# Fitting a minibinder to an Amphi-Trp domain

The surface in question is a beta strand, its flanking loops and a neighboring helix on an Amphi-Trp domain-containing protein from Pseudonocardiaceae. The binder is a 93-residue minibinder. All structures and outcomes here come from computation, and none has been measured.

Target sequence: MTEQEFTELVHEVAHEEAPRLFAIVEEYGERESVRVAGYGVAFEDRAEVSGVEGGFRLSSRSPETARALFELSSRSAGTRRAHLVWLDR

Starting binder: HSYRVRVGEARMRVSIERRGNRLRIVVRAVKQVGDDILRVVIDMRVVFAPDGGPPTIYVHVIEESDGDNEDELVELFVDAFQVVIDVLHVYSQ

The predicted pose of the binder on its target:
């Protein structure tokens, strides 16, 4: 296998196995303002999320659990709801 | 240390471990809905900053249901997470 053929294989494997990218966007007031609270990747049976401000990481079974956790965690700060936004495909 | 708590019809076991600047809170919640068993595990790990700045928080959540009980599973998760937050409030003072 040539170096170029191997490099192409590396890229193909990375793309074939890539998880889906998403964001958690918090809504303040009723459609008044929004803020991205975190970014994550969704694998087949788990999601990994990092808070945008740092110092917060979440591992859950699904992206919906992550959305719910961000929503509940920020309610006292005025979040009305949190949105799960897919950033790929 | 650990203890048990009941939240509505849910039974929960709370485990707390503190070592230096690290705190781990694990809540294992179980609820029966008809013939189905719902389980939620929330494992929160907190690393306190030595200078009093913001802590680093890691949360791992596992949800399981025997049947199609998504609304009830979300409710159990909400109840369990509230317990985690209450415990965190006590141990972060």
């Amino acid at each position: 296998m040539t170096e170029q053929e191997f490099t192409e294989l590396v890229h193909e494997v990375a793309h074939e196995e890539a998880p889906r990218l998403f964001a958690i966007v918090e809504e303040y007031g009723e459609r008044e303002s929004v803020r991205v609270a975190g970014y994550g990747v969704a694998f087949e049976d788990r999601a990994e999320v990092s808070g945008v401000e740092g110092g917060f990481r979440l591992s859950s079974r699904s992206p919906e659990t992550a959305r719910a956790l961000f929503e509940l965690s920020s309610r006292s700060a005025g979040t009305r709801r949190a949105h799960l936004v897919w950033l790929d495909r | 240390h650990s203890y048990r708590v009941r939240v509505g019809e849910a039974r929960m076991r709370v485990s707390i471990e503190r070592r230096g600047n690290r705190l781990r809170i694990v809540v294992r919640a179980v609820k029966q809905v008809g013939d189905d068993i719902l389980r939620v595990v929330i494992d929160m790990r907190v690393v306190f900053a030595p200078d009093g700045g913001p802590p680093t928080i890691y949360v791992h959540v596992i949800e399981e249901s025997d049947g199609d009980n998504e609304d009830e599973l979300v409710e159990l998760f909400v109840d369990a997470f509230q317990v985690v937050i209450d415990v965190l409030h006590v141990y972060s003072q």

On the target, the strand runs from F56 to S60, with loop residues E53 to G55 before it and R61 and S62 after it. The helix contributes E64, T65, A68, L69, L72 and S73. Every edit is to the binder, and each variant is built on and compared with the current lead, the best design so far. Initially that is the starting binder, which has no reliably predicted position on the target.

1. What does V61F/E64Q do in the binder's fifth strand? Result: it scores below the start, which remains the current lead. The edits enlarge a hydrophobic side chain and remove a negative charge, but neither design is placed with confidence, so contacts cannot explain the difference.

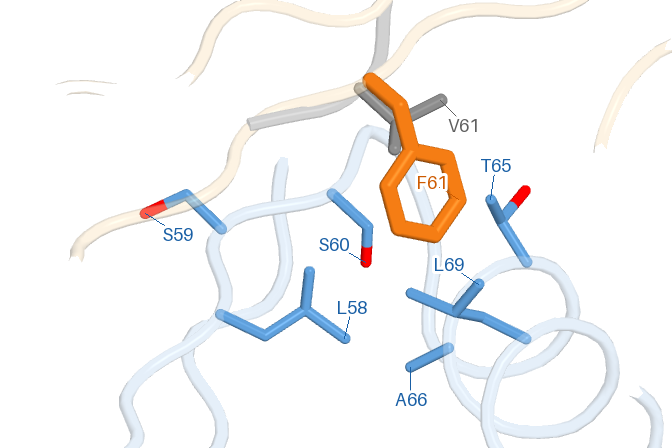
V61F with the old side chain in gray, the new one in orange, and target residues including L58, S60 and T65 in blue. In every panel, a dashed line is a polar contact in that particular model; the discussion ignores those that don't recur across predictions.

2. What about T56D/Y58D, on the same strand? Result: this variant scores far above the start and becomes the current lead. A well-defined complex appears, in which each new aspartate forms a salt bridge with target R57. Binder D56 also rests against target G55, and binder D58 against the arginine. Complementing that positive charge probably helps position the strand, though the gain belongs to the pair.

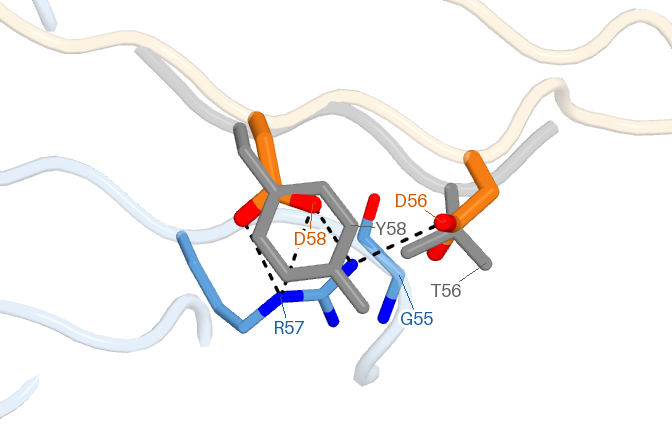
T56D/Y58D with target G55 and R57.

3. How does the charge reversal D58K fare? Result: it scores far below the current lead. Binder D58 lies against target R57 and pairs with its charge; with lysine there, the binder has no dependable placement. Repulsion between the positive side chains is a likely cause.

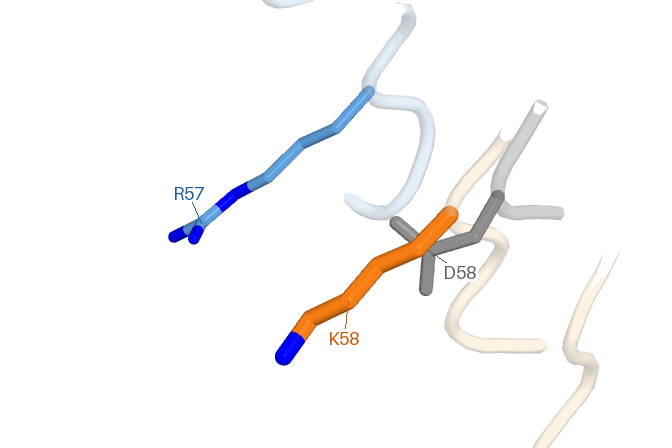
D58K with target R57.

4. What happens with V74L, in the binder's first helix? Result: scoring far above the current lead, it takes over, with D56 and D58 retained. Valine only grazes target E64, whereas leucine settles against it. The extra carbon plausibly gives the reach needed to meet the target helix, where even a glutamate offers a nonpolar stem.

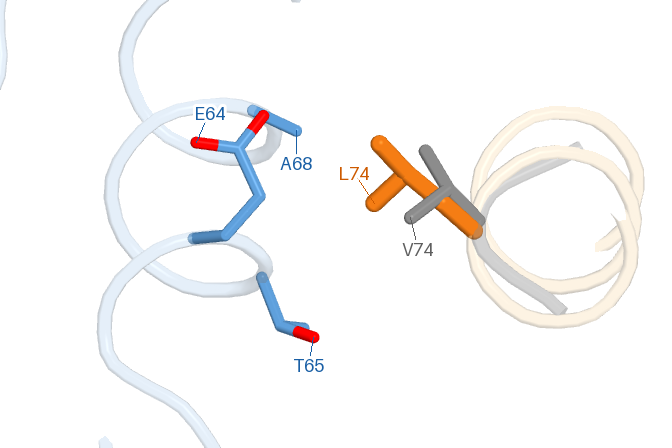
V74L with target E64, T65 and A68.

5. Back on the strand, what does V61R/E63S do? Result: the pair scores far below the current lead. Binder V61 normally shares backbone hydrogen bonding with target S59 and sits against target S60 and T65. Binder E63 hydrogen-bonds to target T65 and to the backbone of target R61 and S62. The variant cannot be placed reliably, perhaps because arginine crowds the site, serine falls short of the loop, or both.

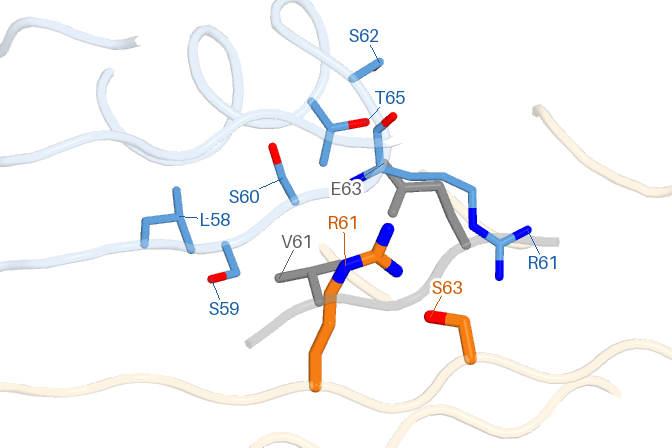
V61R/E63S with target L58 through S62 and T65.

6. What is the effect of V59Q/F77H? Result: it scores far below the current lead. Binder V59 lies against target F56 and L58 while its backbone pairs with the target strand, and binder F77, on the helix, covers target T65, A68 and L69. No convincing complex survives the edits. Burying more polar groups on this largely hydrophobic surface is probably costly, but their shares cannot be separated.

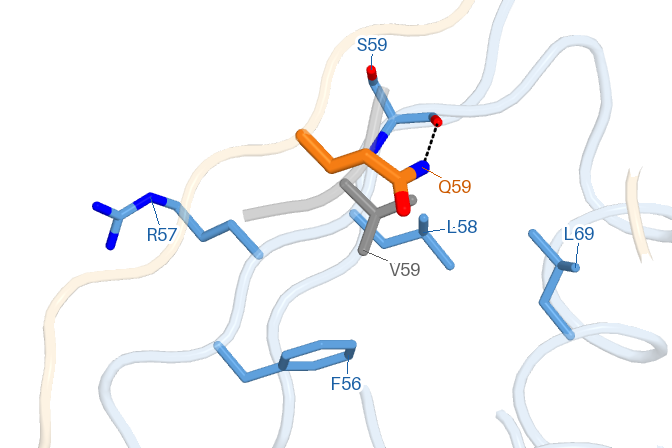
V59Q with target F56 through S59 and L69.

7. How does E63Q compare? Result: the amide scores below the acid. Glutamine still touches target R61 and T65 and hydrogen-bonds to the latter, but loses the bonds to the backbone of target R61 and S62. A new salt bridge from binder E70 to target R61 does not make up the difference. A carboxylate is likely the better partner for the loop's backbone NH groups.

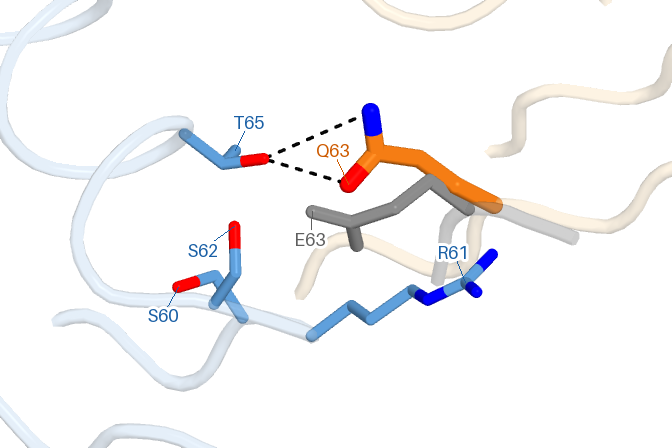
E63Q with target S60, R61, S62 and T65.

8. What comes of D56Y/F77L? Result: this variant scores below the current lead. Tyrosine meets target G55 but replaces the salt bridge to target R57 with a hydrogen bond, while leucine keeps target T65 and L69 and misses A68. Binder F81 gains target S73, yet binder D58 loses target R57 and binder L74 loses target E64. The weakened charge pairing may contribute, though neither edit is tested alone.

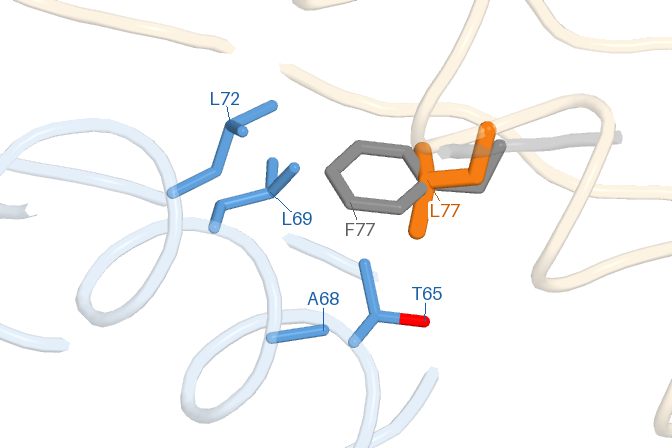
F77L with target T65, A68, L69 and L72.

9. Where does V61S/E63D land? Result: it scores below the current lead. Serine keeps the backbone pairing with target S59 and adds a hydrogen bond there, but gives up valine's packing. The shorter aspartate trades glutamate's hydrogen bonds for a salt bridge with target R61. Other binder residues gain contact with target R61 and T65, while binder F77 and V78 lose contact with target A68, L69 and L72, suggesting a less evenly seated helix.

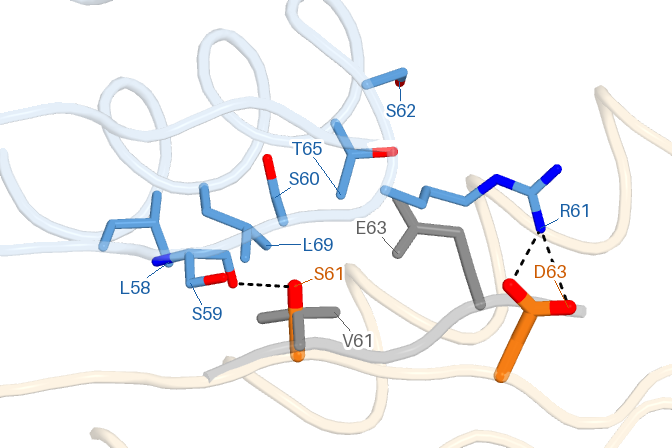
V61S/E63D with target L58 through S62, T65 and L69.

10. And D56W/L74H? Result: the variant scores far below the current lead. Tryptophan lies against target G55 and R57 but cannot form a salt bridge. Histidine leaves target E64 and only brushes target A68. Binder H60 gains contact with target S59, while binder E63 lets go of target R61. Added bulk seems a poor substitute for the lost charge pairing and helix contact.

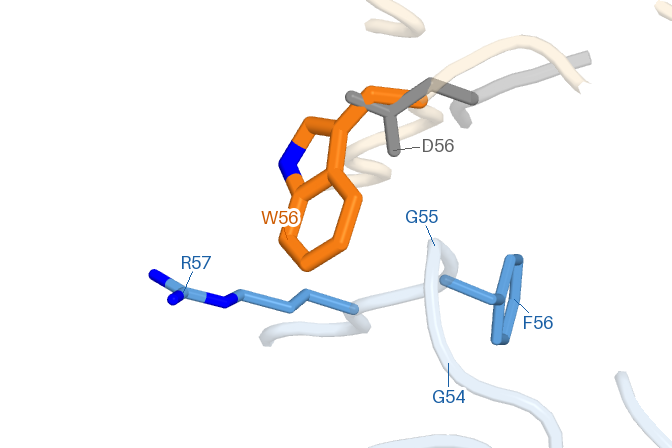
D56W with target G54 through R57.

11. What does E63M do by itself? Result: methionine scores far below glutamate. It has similar reach but cannot reproduce the hydrogen bonds to target R61, S62 and T65, and the binder's position becomes uncertain. Together with the milder drop for glutamine, this suggests that the polar tip matters more than length alone.

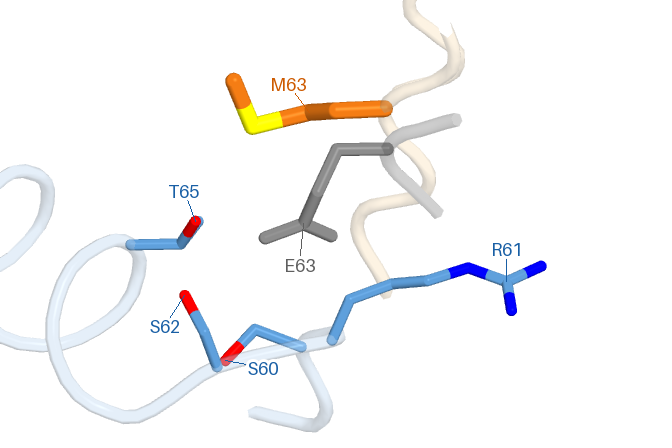
E63M with target S60, R61, S62 and T65.

12. How about E64D, next along the binder strand? Result: it scores about level with the current lead and is not carried forward. Glutamate forms a salt bridge with target R61, which aspartate scarcely reaches. That bridge apparently adds little, as is common for charge pairs exposed to water.

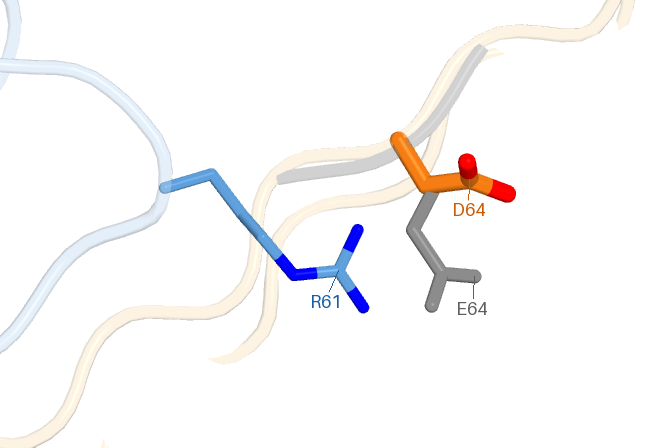
Binder edit E64D with target R61.

13. What follows from E63D/F81R? Result: it scores far below the current lead. Binder F81 rests on target L69 and L72, whereas arginine only skims target L72 and S73. The binder shifts: its D63 now pairs with the backbone of target S59 and forms a salt bridge with target R61, while its D56 loses target R57 and its I57 loses target G55 and F56. A charge facing the leucines, the shorter acid, or both may push the strands out of alignment.

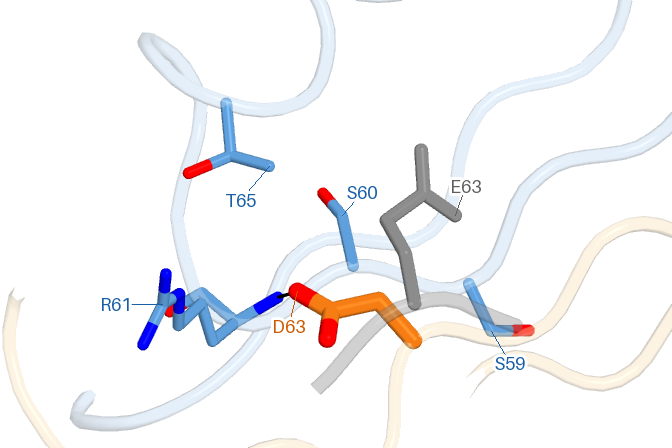
E63D with target S59, S60, R61 and T65, the old binder laid onto the new pose.

14. What difference does V61I make? Result: the two designs score about the same, so valine stays. Isoleucine preserves the backbone bonding to target S59 and the packing against target S60 and T65, and also reaches target L58. There seems to be room for another carbon, with no clear reward for it.

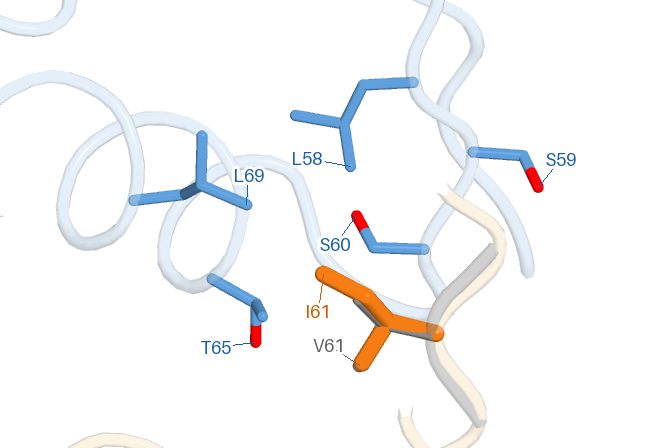
V61I with target L58, S59, S60, T65 and L69.

15. How does E63S/L74S perform? Result: the double serine variant scores far below the current lead. It removes the glutamate that bonds to the target loop and the leucine that meets target E64, and no trustworthy placement remains. Serine is plausibly too short for either job.

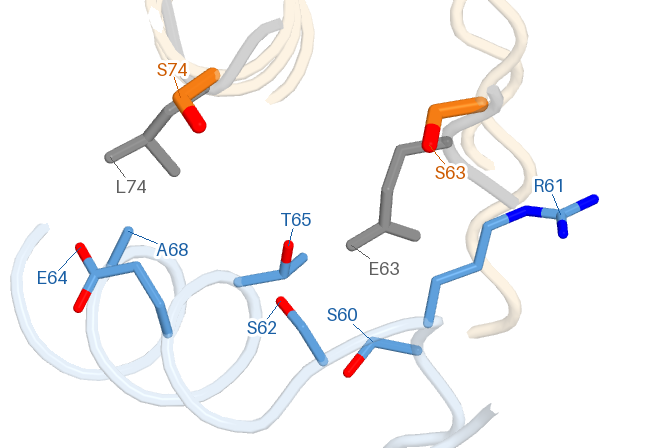
E63S/L74S with target S60 through S62, E64, T65 and A68.

16. What happens with D56N/V61S? Result: it scores below the current lead. Asparagine touches target G55 but lacks the charge for a salt bridge to target R57. Serine keeps the backbone link to target S59 without valine's packing, and the binder helix loses some contact with target A68 and L72. New contacts from binder H60 to target S59 and binder E70 to target R61 apparently do not compensate.

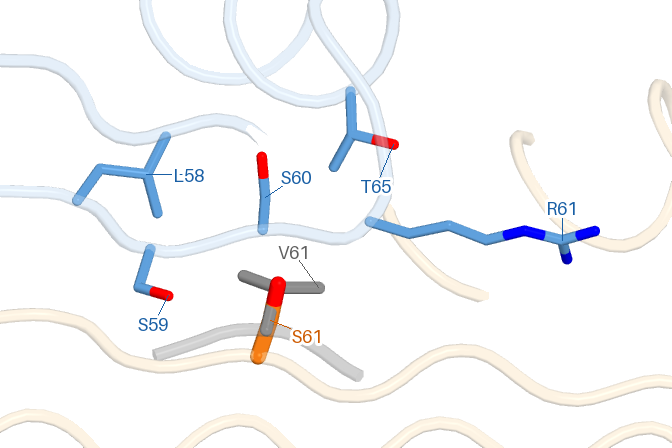
V61S with target L58 through R61 and T65.

17. What does F81P do in the binder helix? Result: proline scores far below phenylalanine. Both touch target L69 and L72, so the local contacts do not explain the drop. Elsewhere, binder L74 loses target E64 and binder I85 gains target S73. Proline lacks the backbone NH that a helix uses for hydrogen bonding, so distortion is a reasonable guess.

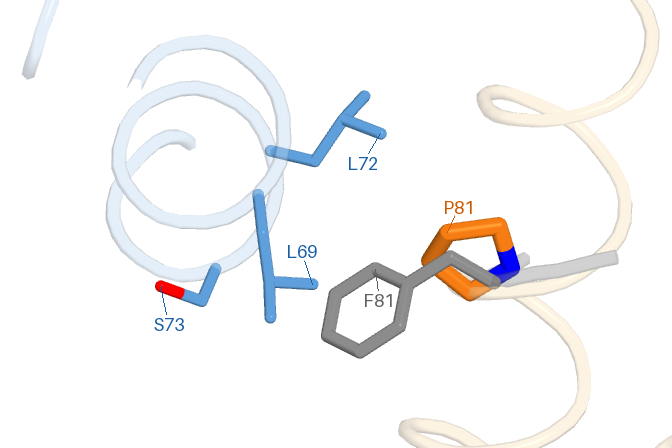
F81P with target L69, L72 and S73.

18. Where does V59L/L74S rank? Result: the pair scores far below the current lead. Leucine keeps valine's contacts with the target strand and adds target L69. Serine, however, loses target E64 and finds no lasting partner, and binder E63 loses its bond to the backbone of target R61. The contacts point toward L74S, although crowding by the larger leucine cannot be excluded.

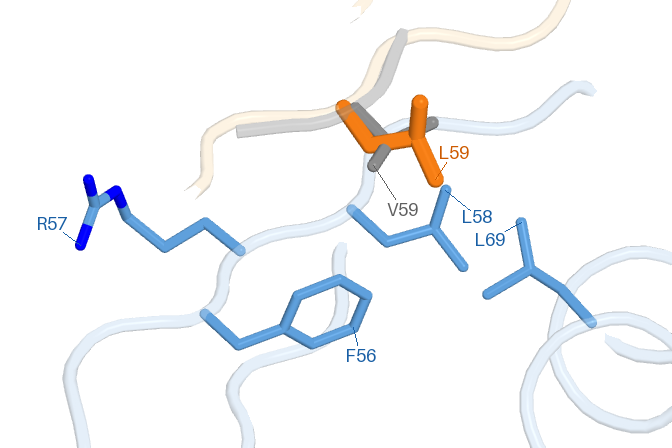
V59L with target F56, R57, L58 and L69.

19. What is the effect of P54K/F77A? Result: it scores above the current lead and replaces it. In a binder loop where proline made no lasting contact, lysine forms a salt bridge with target E53 and a hydrogen bond to the backbone of target G54. Alanine gives up most of phenylalanine's packing, while binder L74 spreads onto target T65 and A68. Binder V61 loses target T65, and binder V78 loses target L72. The gain may come from the new charge pair, the repacked helix, or both.

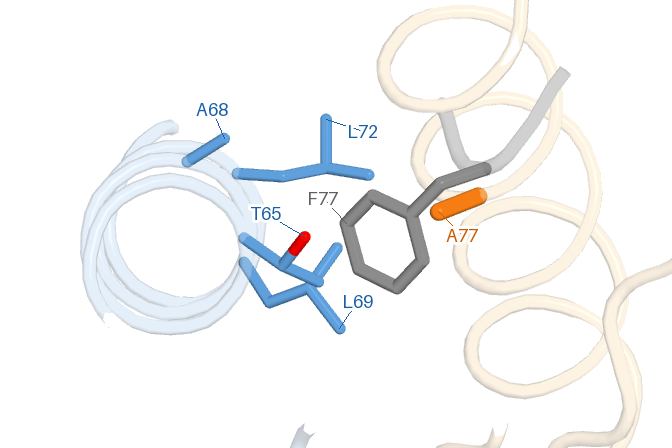
F77A with target T65, A68, L69 and L72.

The best design overall is variant 19, which carries P54K/T56D/Y58D/V74L/F77A. It scores far above the start and has a confidently predicted interface.

Final binder: HSYRVRVGEARMRVSIERRGNRLRIVVRAVKQVGDDILRVVIDMRVVFAPDGGKPDIDVHVIEESDGDNEDELLELAVDAFQVVIDVLHVYSQ

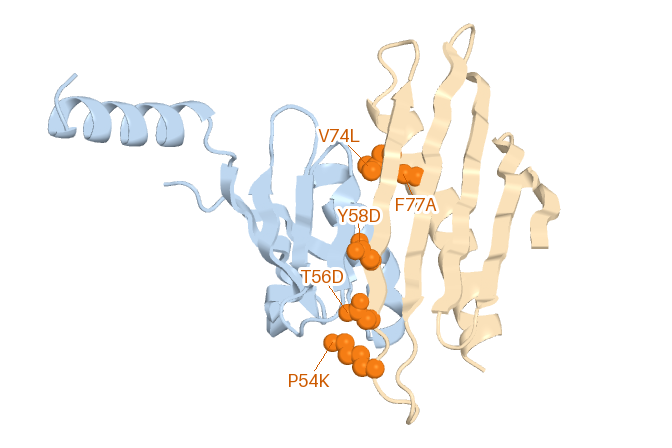
The final complex, with the target in pale blue, the binder in pale orange, and side chains that differ from the start as orange spheres.

So what does this target want? The predictions favor a binder strand that pairs backbone to backbone with target G55, R57 and S59, using binder I57, V59 and V61 to add hydrophobic packing. Isoleucine serves equally well at 61. They also favor aspartates at binder 56 and 58 beside target R57, and a glutamate at binder 63 to hydrogen-bond with the target loop and T65. Binder 64 accepts either acid.

On the binder helix, the favored residues are leucine at 74, against target E64, T65 and A68, and phenylalanine at 81, against target L69 and L72, with binder I85 alongside. Lysine at binder 54, facing target E53, and alanine at binder 77 are favored as a pair.

The clearest things to avoid in the binder are lysine at 58, loss of the carboxylate at 63 and proline at 81. Polar or charged replacements at 59, 61, 74 and 81 also fare poorly in the predictions, though that evidence comes from combined edits.